Student: The target is a PH domain-containing protein from unclassified Acidobacteriota.

Target sequence: MIQNDLELKCTQERIAWLESLVAQFRVSVPPENFPAMAEGYLAEIEKMHDEVMEYLKNPANQPLPAEAA

Starting minibinder sequence: MSEEERERREERRRRRLELLRLLARIAKRGLEFWEEYEREMLRRARAAAPEGGPPPPPDIREFLREWREFLEAKVAALEQLIEEEEEEAEEEEQ

Modelled complex:
């Protein structure tokens, strides 16, 4: 669960790494093996994408505007 | 079982072992990389805090632990599959 901007950044980088890994599997793994190999990684990517979207959509996560003070 | 069928079965097993070993190596390299990378990000966040009473950096130890456990589980699962495949290959040779 993402609770701050540091975790947001880390989560986005985790997603990028898993996507790069799956993309490499897609071109190097035999087609009969790819769906089973990729399923767990794709599920984790989707989970983390949902967490990022929830964090970004929630206005409570916006930093306080220093200029408004 | 014909010699051709035996040879194709042995080739599939060899390819599967090579694939499993590659996946395990990738997961182990990922575990090492991510532990260092995320600790470094936390260290940089602490060092960037100005003196004079900034808020403490966020505590992300649980967040780091969850990712480490995910990667460790992947390594352990792959190592178990490798061991099972190697045991089956040895049994067939005997």
């Amino acid at each position: 669960m993402i609770q701050n901007d540091l975790e947001l950044k880390c989560t986005q980088e985790r997603i990028a790494w898993l996507e790069s890994l799956v993309a490499q599997f897609r071109v190097s793994v035999p087609p009969e093996n790819f769906p089973a190999m990729a399923e767990g990684y794709l599920a984790e990517i989707e989970k983390m994408h949902d967490e990022v979207m929830e964090y970004l959509k929630n206005p409570a996560n916006q930093p306080l505007p220093a200029e408004a003070a | 079982m014909s010699e051709e069928e035996r040879e194709r079965r042995e080739e599939r097993r060899r390819r599967r072992l090579e694939l499993l070993r590659l996946l395990a190596r990738i997961a182990k390299r990922g575990l090492e990389f991510w532990e260092e990378y995320e600790r470094e990000m936390l260290r940089r966040a602490r060092a960037a805090a100005p003196e004079g009473g900034p808020p403490p950096p966020p505590d992300i130890r649980e967040f780091l632990r969850e990712w480490r456990e995910f990667l460790e589980a992947k390594v352990a699962a792959l190592e178990q599959l490798i061991e099972e495949e190697e045991e089956e290959a040895e049994e067939e040779e005997q």

Tutor: All structures and binding outcomes here are computed predictions, not measurements.

Student: Would the binder's Trp34→Asp variant bind better or worse than the starting design?

Tutor: Far worse, by prediction. Trp34, on the binder's first helix, lies against the target's Glu13, Arg14 and Trp17. With aspartate, no reliable complex emerges, probably because a small, charged side chain cannot cover that surface.

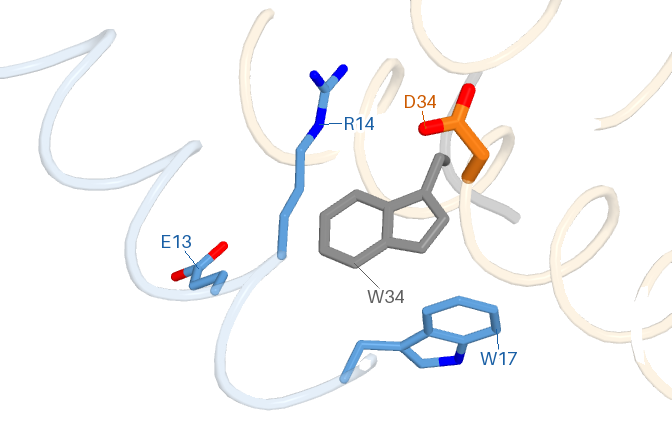
Trp34→Asp beside target Glu13, Arg14 and Trp17, with the old side chain gray, the new one orange and target residues blue. The close-ups each come from a single predicted structure, whose polar contacts are dashed; some don't hold up in repeat predictions, and the text doesn't count them.

Student: If Tyr37→His were the only difference, would binding remain the same?

Tutor: No, it is predicted to fall sharply. Tyr37, a turn further along, rests on target Glu13 and hydrogen-bonds to it. The histidine variant has no dependable placement; its shorter side chain may not reach that partner.

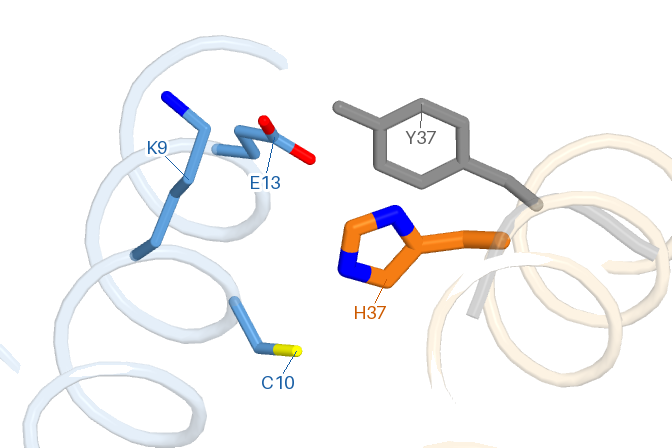
Tyr37→His beside target Lys9, Cys10 and Glu13.

Student: Evaluate the effect of Arg16→Tyr, Phe33→Lys and Asp59→Arg on affinity.

Tutor: Predicted affinity decreases. On the binder, Arg16 and Phe33 have no consistent target partner, and Asp59, on the second helix, only grazes target Glu7. These sparse contacts do not explain why the docking becomes uncertain.

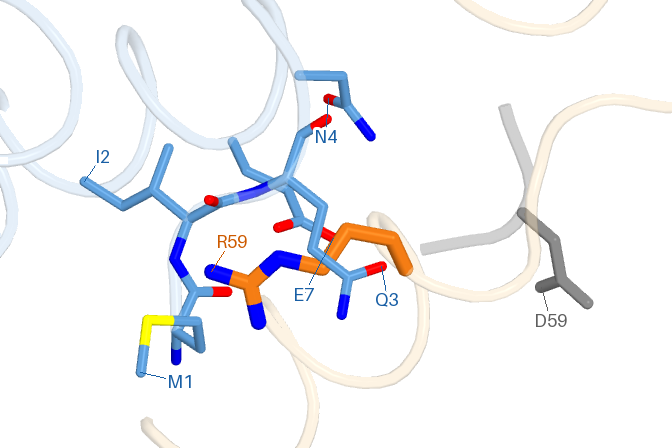
Asp59→Arg, overlaid on the earlier pose, near target Met1, Gln3 and Glu7.

Student: Does the variant with Trp34→Leu, Tyr37→Lys, Phe63→Lys and Leu71→Trp retain less affinity?

Tutor: Yes, far less is predicted, with no convincing complex. Binder Phe63 originally covers target Glu7, Cys10 and Arg14, and binder Leu71 meets target Trp17. Losing three interface rings plausibly hurts, but the replacements' effects cannot be separated.

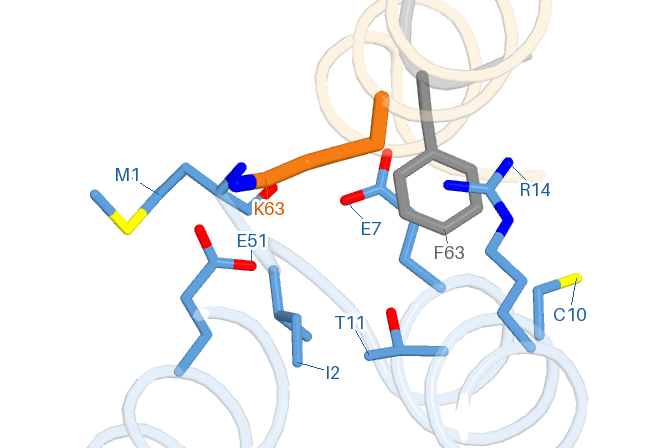
Phe63→Lys, overlaid on the earlier pose, near target Glu7, Cys10 and Arg14.

Student: Is Leu23→Val expected to enhance or reduce affinity?

Tutor: It is expected to reduce it. Leu23, on the binder's first helix, nestles against the target's hydrophobic Phe25 and Met37. Valine may be too short to fill that space, and the binding arrangement becomes doubtful.

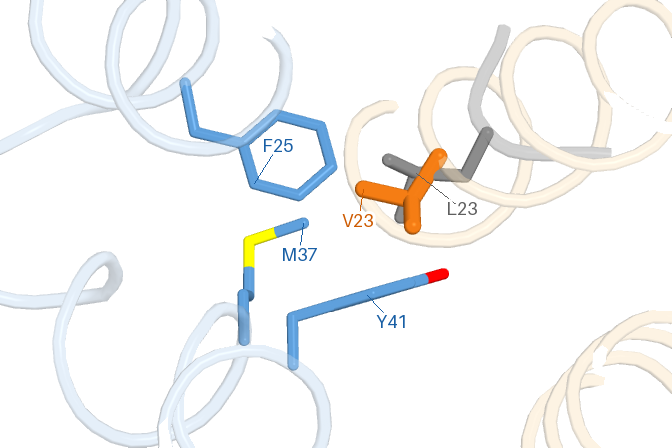
Leu23→Val beside target Phe25 and Met37.

Student: Would a variant with Arg16→Tyr, Asp59→Arg, Leu64→Ala and Trp67→Phe bind better or worse?

Tutor: Far better, as modelled, so it becomes the working design. The new Tyr16 reaches target Pro30, Asn33 and Met37. Binder Arg59 forms a salt bridge with target Glu7, where aspartate offered a like charge, and also meets the target's Gln3 and hydrogen-bonds to its Met1 backbone. Binder Phe67 keeps tryptophan's contacts with target Arg14, Trp17 and Leu18 and adds Met48, while position 64 stays marginal.

The first two replacements fare worse in the earlier combination with Phe33→Lys, so context matters, and no single replacement earns the credit.

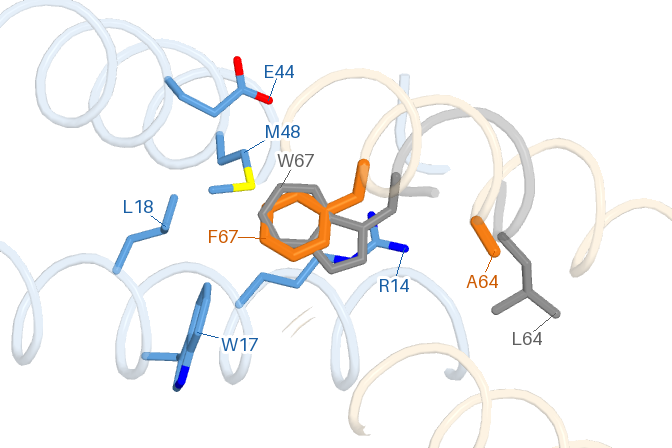
Trp67→Phe and Leu64→Ala beside target Arg14, Trp17, Leu18 and Met48.

Student: If Tyr37→Glu, Phe63→Glu and Phe70→Tyr were the only differences from this working design, would binding remain the same?

Tutor: No, predicted binding drops steeply, and the binder sits differently. Its residue 37 leaves target Cys10 and Glu13, while residue 70 moves from the patch around target Tyr41 to Glu13 and Trp17. Binder Glu63 gains a salt bridge with target Arg14, which apparently cannot make up for the original packing.

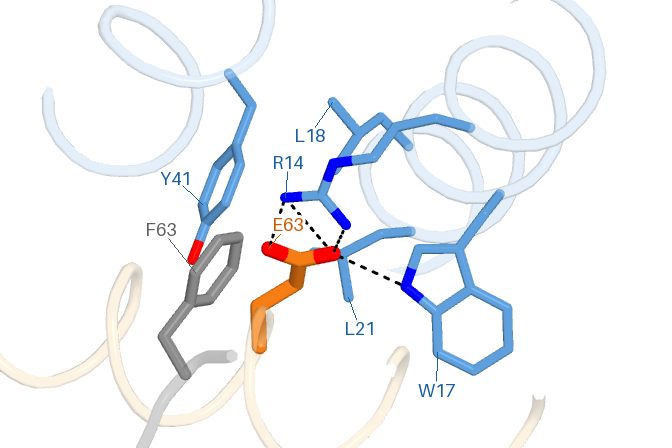
Phe63→Glu, with the old binder overlaid on the new pose, near target Arg14, Trp17 and Tyr41.

Student: How does Ile60→Leu affect affinity?

Tutor: Computed affinity decreases. Ile60, on the binder's second helix, has no persistent contact in the working design, and leucine merely brushes target Leu6. The contacts leave the decline unexplained.

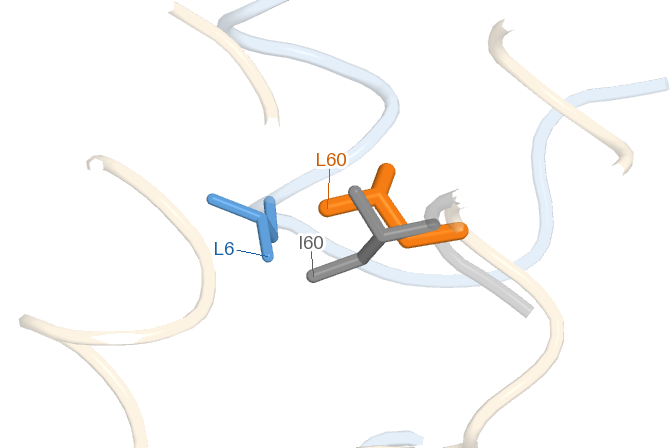
Ile60→Leu beside target Leu6.

Student: Does the Gly30→Arg variant retain less affinity than the working design?

Tutor: Yes, much less in the prediction. Binder Gly30 scarcely meets target Trp17. Arginine presses against that ring, but binder Trp34, a turn away, loses its hold on target Glu13, Arg14 and Trp17. The added bulk seems to crowd it out.

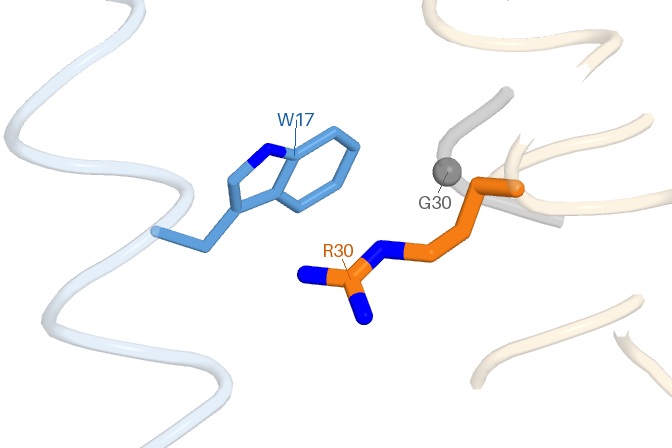
Gly30→Arg beside target Trp17.

Student: Are Leu23→Tyr, Trp34→Asp and Phe63→Gly together expected to enhance or reduce affinity?

Tutor: They are expected to reduce it greatly, leaving no trustworthy docking. The binder loses two rings that cover target Cys10 and Arg14, and its leucine against target Phe25 gives way to something larger. Trp34→Asp, already damaging alone, probably contributes.

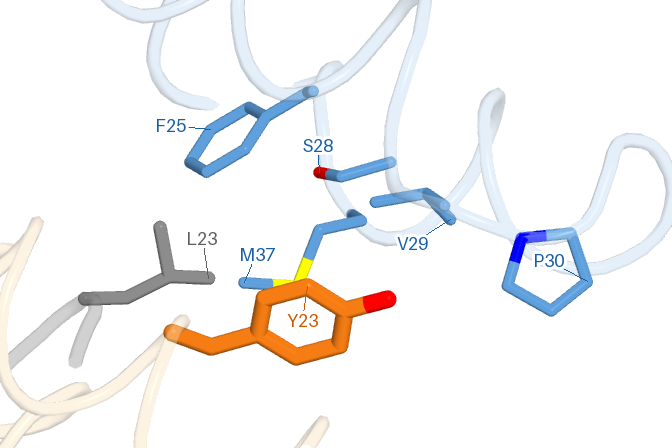
Leu23→Tyr beside target Phe25 and Met37.

Student: Would the Leu19→Phe variant bind better or worse?

Tutor: Better, by prediction, and it is carried forward. Leucine at this first-helix position touches target Ser28 and Val29; phenylalanine keeps both and adds Gln24 and Phe25. Target Met37 now meets binder Leu20 instead of Leu23. The broader ring probably covers this patch more fully.

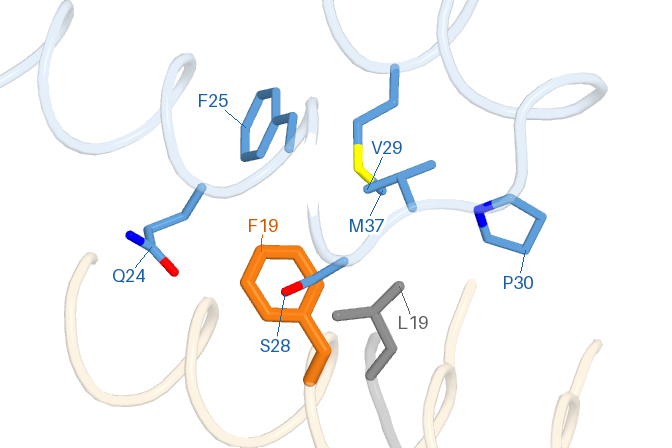
Leu19→Phe beside target Gln24, Phe25, Ser28 and Val29.

Student: If Phe67→Glu were the only difference, would binding remain the same?

Tutor: No, a large decrease is predicted. Binder Phe67 lies among target Arg14, Trp17, Leu18 and Met48, and glutamate yields no credible complex. Burying a charge in this mostly nonpolar patch likely costs more than the nearby arginine could repay.

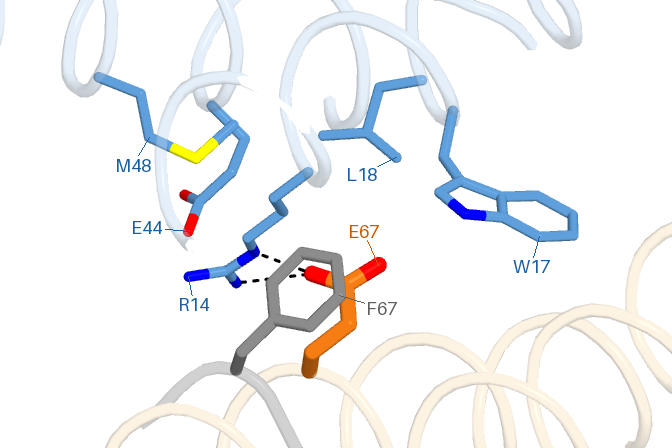
Phe67→Glu beside target Arg14, Trp17, Leu18 and Met48.

Student: Evaluate the effect of Tyr37→Phe, Glu51→Arg and Phe63→Gln.

Tutor: Modelled affinity decreases. Binder Phe37 still rests on target Cys10 and Glu13 but lacks the hydroxyl for the hydrogen bond. Binder Gln63 trades packing against target Cys10 and Arg14 for a hydrogen bond to Thr11. The binder's Arg59 loses its salt bridge, and loop position 51 remains outside the interface. Several of these changes could contribute.

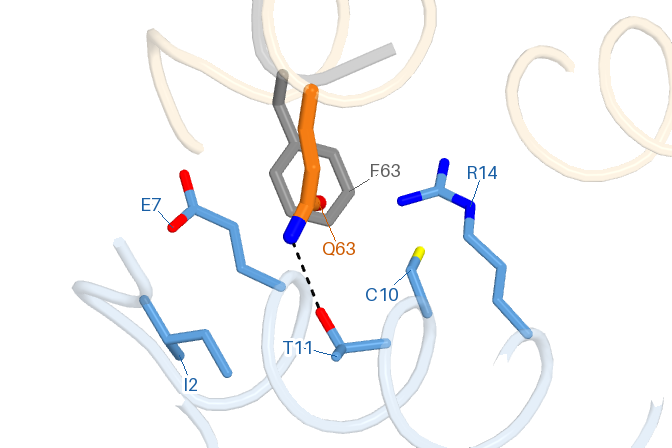
Phe63→Gln beside target Glu7, Cys10, Thr11 and Arg14.

Student: Does the variant with Leu20→Tyr, Gly30→Ser and Phe63→Val retain less affinity?

Tutor: Yes, far less is expected, and its placement is unresolved. Tyrosine may disturb binder Leu20's fit against target Met37, serine may crowd target Trp17, and valine offers less surface to target Glu7, Cys10 and Arg14. None is tested alone.

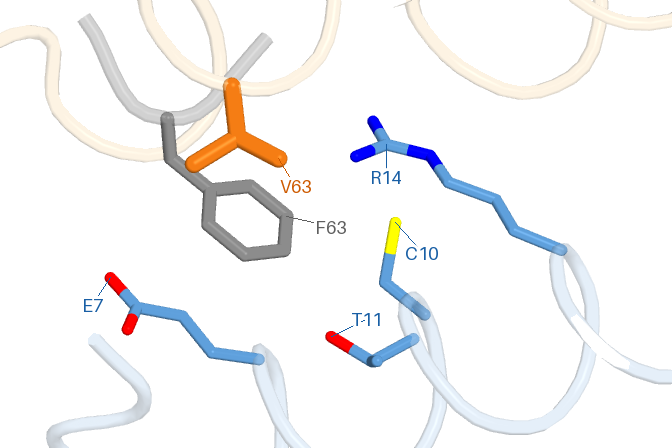
Phe63→Val beside target Glu7, Cys10 and Arg14.

Student: Should Leu20→Glu, Leu23→Ile and Phe70→Arg enhance or reduce affinity?

Tutor: A large reduction is expected, with no reliable bound structure. The binder's two leucines touch target Met37, Leu21 and Phe25, and its Phe70 lies against target Leu18, Tyr41 and Glu44. Charged side chains probably suit these largely hydrophobic surfaces poorly.

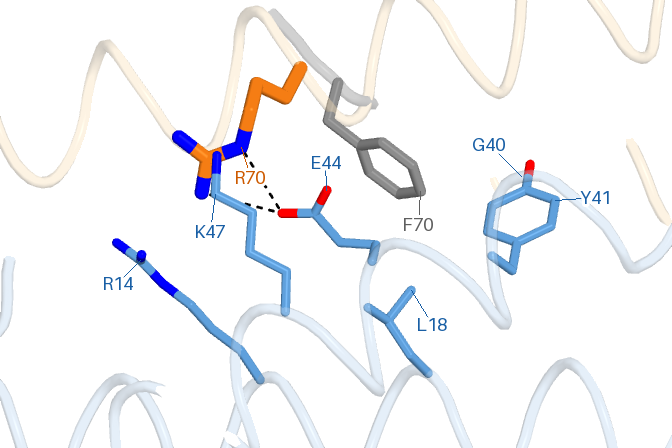
Phe70→Arg beside target Leu18, Tyr41 and Glu44.

Student: Would a variant with Ile26→Ala, Ala27→Leu and Phe63→Gln bind better or worse?

Tutor: Better, as computed, and it becomes the working design. Binder Ala26 gives up a faint contact with target Leu21, while binder Leu27 lightly reaches target Trp17, Leu21 and Tyr41. Binder Gln63 again hydrogen-bonds to target Thr11, and binder Ile60 meets target Leu6, although the Arg59 salt bridge is again lost.

Glutamine also appears in the weaker variant with Tyr37→Phe, so the accompanying replacements seem decisive: shifting bulk from position 26 to 27 may help here, and losing the hydroxyl may hurt there.

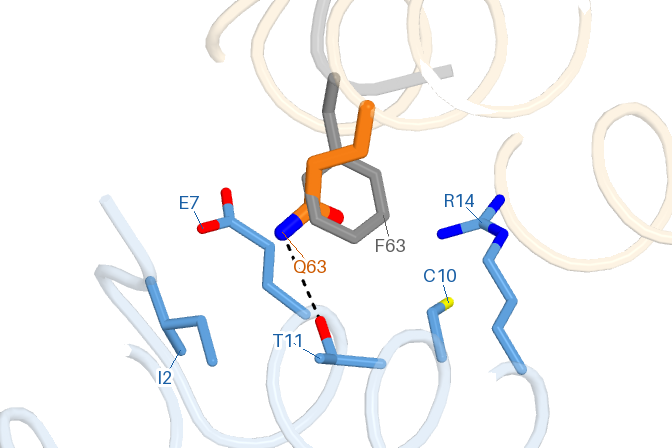
Phe63→Gln beside target Glu7, Cys10, Thr11 and Arg14.

Student: Is Leu23→Arg expected to enhance or reduce affinity?

Tutor: It is expected to reduce it. Arginine keeps leucine's contact with target Phe25 and adds a hydrogen bond to target Gln24, so contacts alone do not explain the loss. A charge beside this hydrophobic patch may cost more than the bond returns.

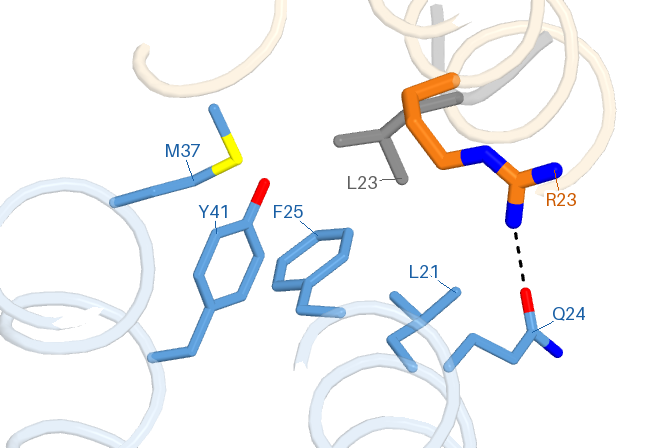
Leu23→Arg beside target Gln24 and Phe25.

Student: Which design is best overall?

Tutor: The one carrying Arg16→Tyr, Leu19→Phe, Ile26→Ala, Ala27→Leu, Asp59→Arg, Phe63→Gln, Leu64→Ala and Trp67→Phe. It is predicted to bind far better than the start, with a confidently modelled interface.

Final sequence: MSEEERERREERRRRYLEFLRLLARALKRGLEFWEEYEREMLRRARAAAPEGGPPPPPRIREQAREFREFLEAKVAALEQLIEEEEEEAEEEEQ

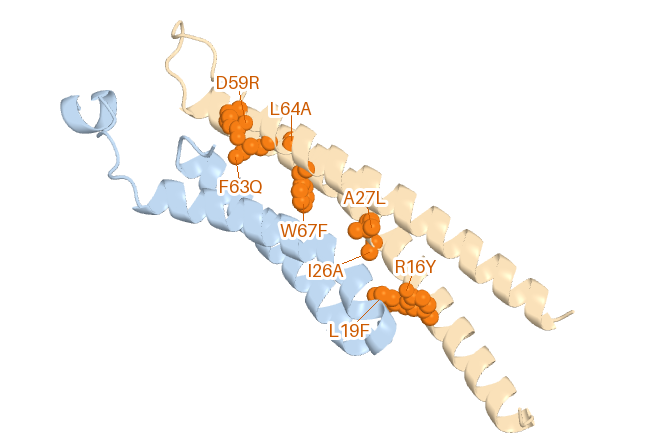
The final complex, with the target pale blue, the binder pale orange and side chains that differ from the start as orange spheres.

Student: What does this target want from a binder?

Tutor: The predictions favor aromatic and hydrophobic side chains along two helices, with a few well-placed polar groups. On the binder's first helix, they favor Trp34 against target Glu13, Arg14 and Trp17, and Tyr37 hydrogen-bonded to target Glu13. Binder Phe19 and Leu23 suit the patch around target Phe25. On the second helix, Phe67 and Phe70 cover the target's surface around Trp17, Leu18 and Tyr41.

Binder Tyr16 near target Met37, binder Arg59 near target Glu7 and binder Gln63 near target Thr11 are supported only in combinations.

The predictions disfavor charge at binder positions 23, 34 and 67, a bulky arginine at 30, and shorter side chains at 23 or 37. An added hydrogen bond or salt bridge does not by itself mean stronger predicted binding.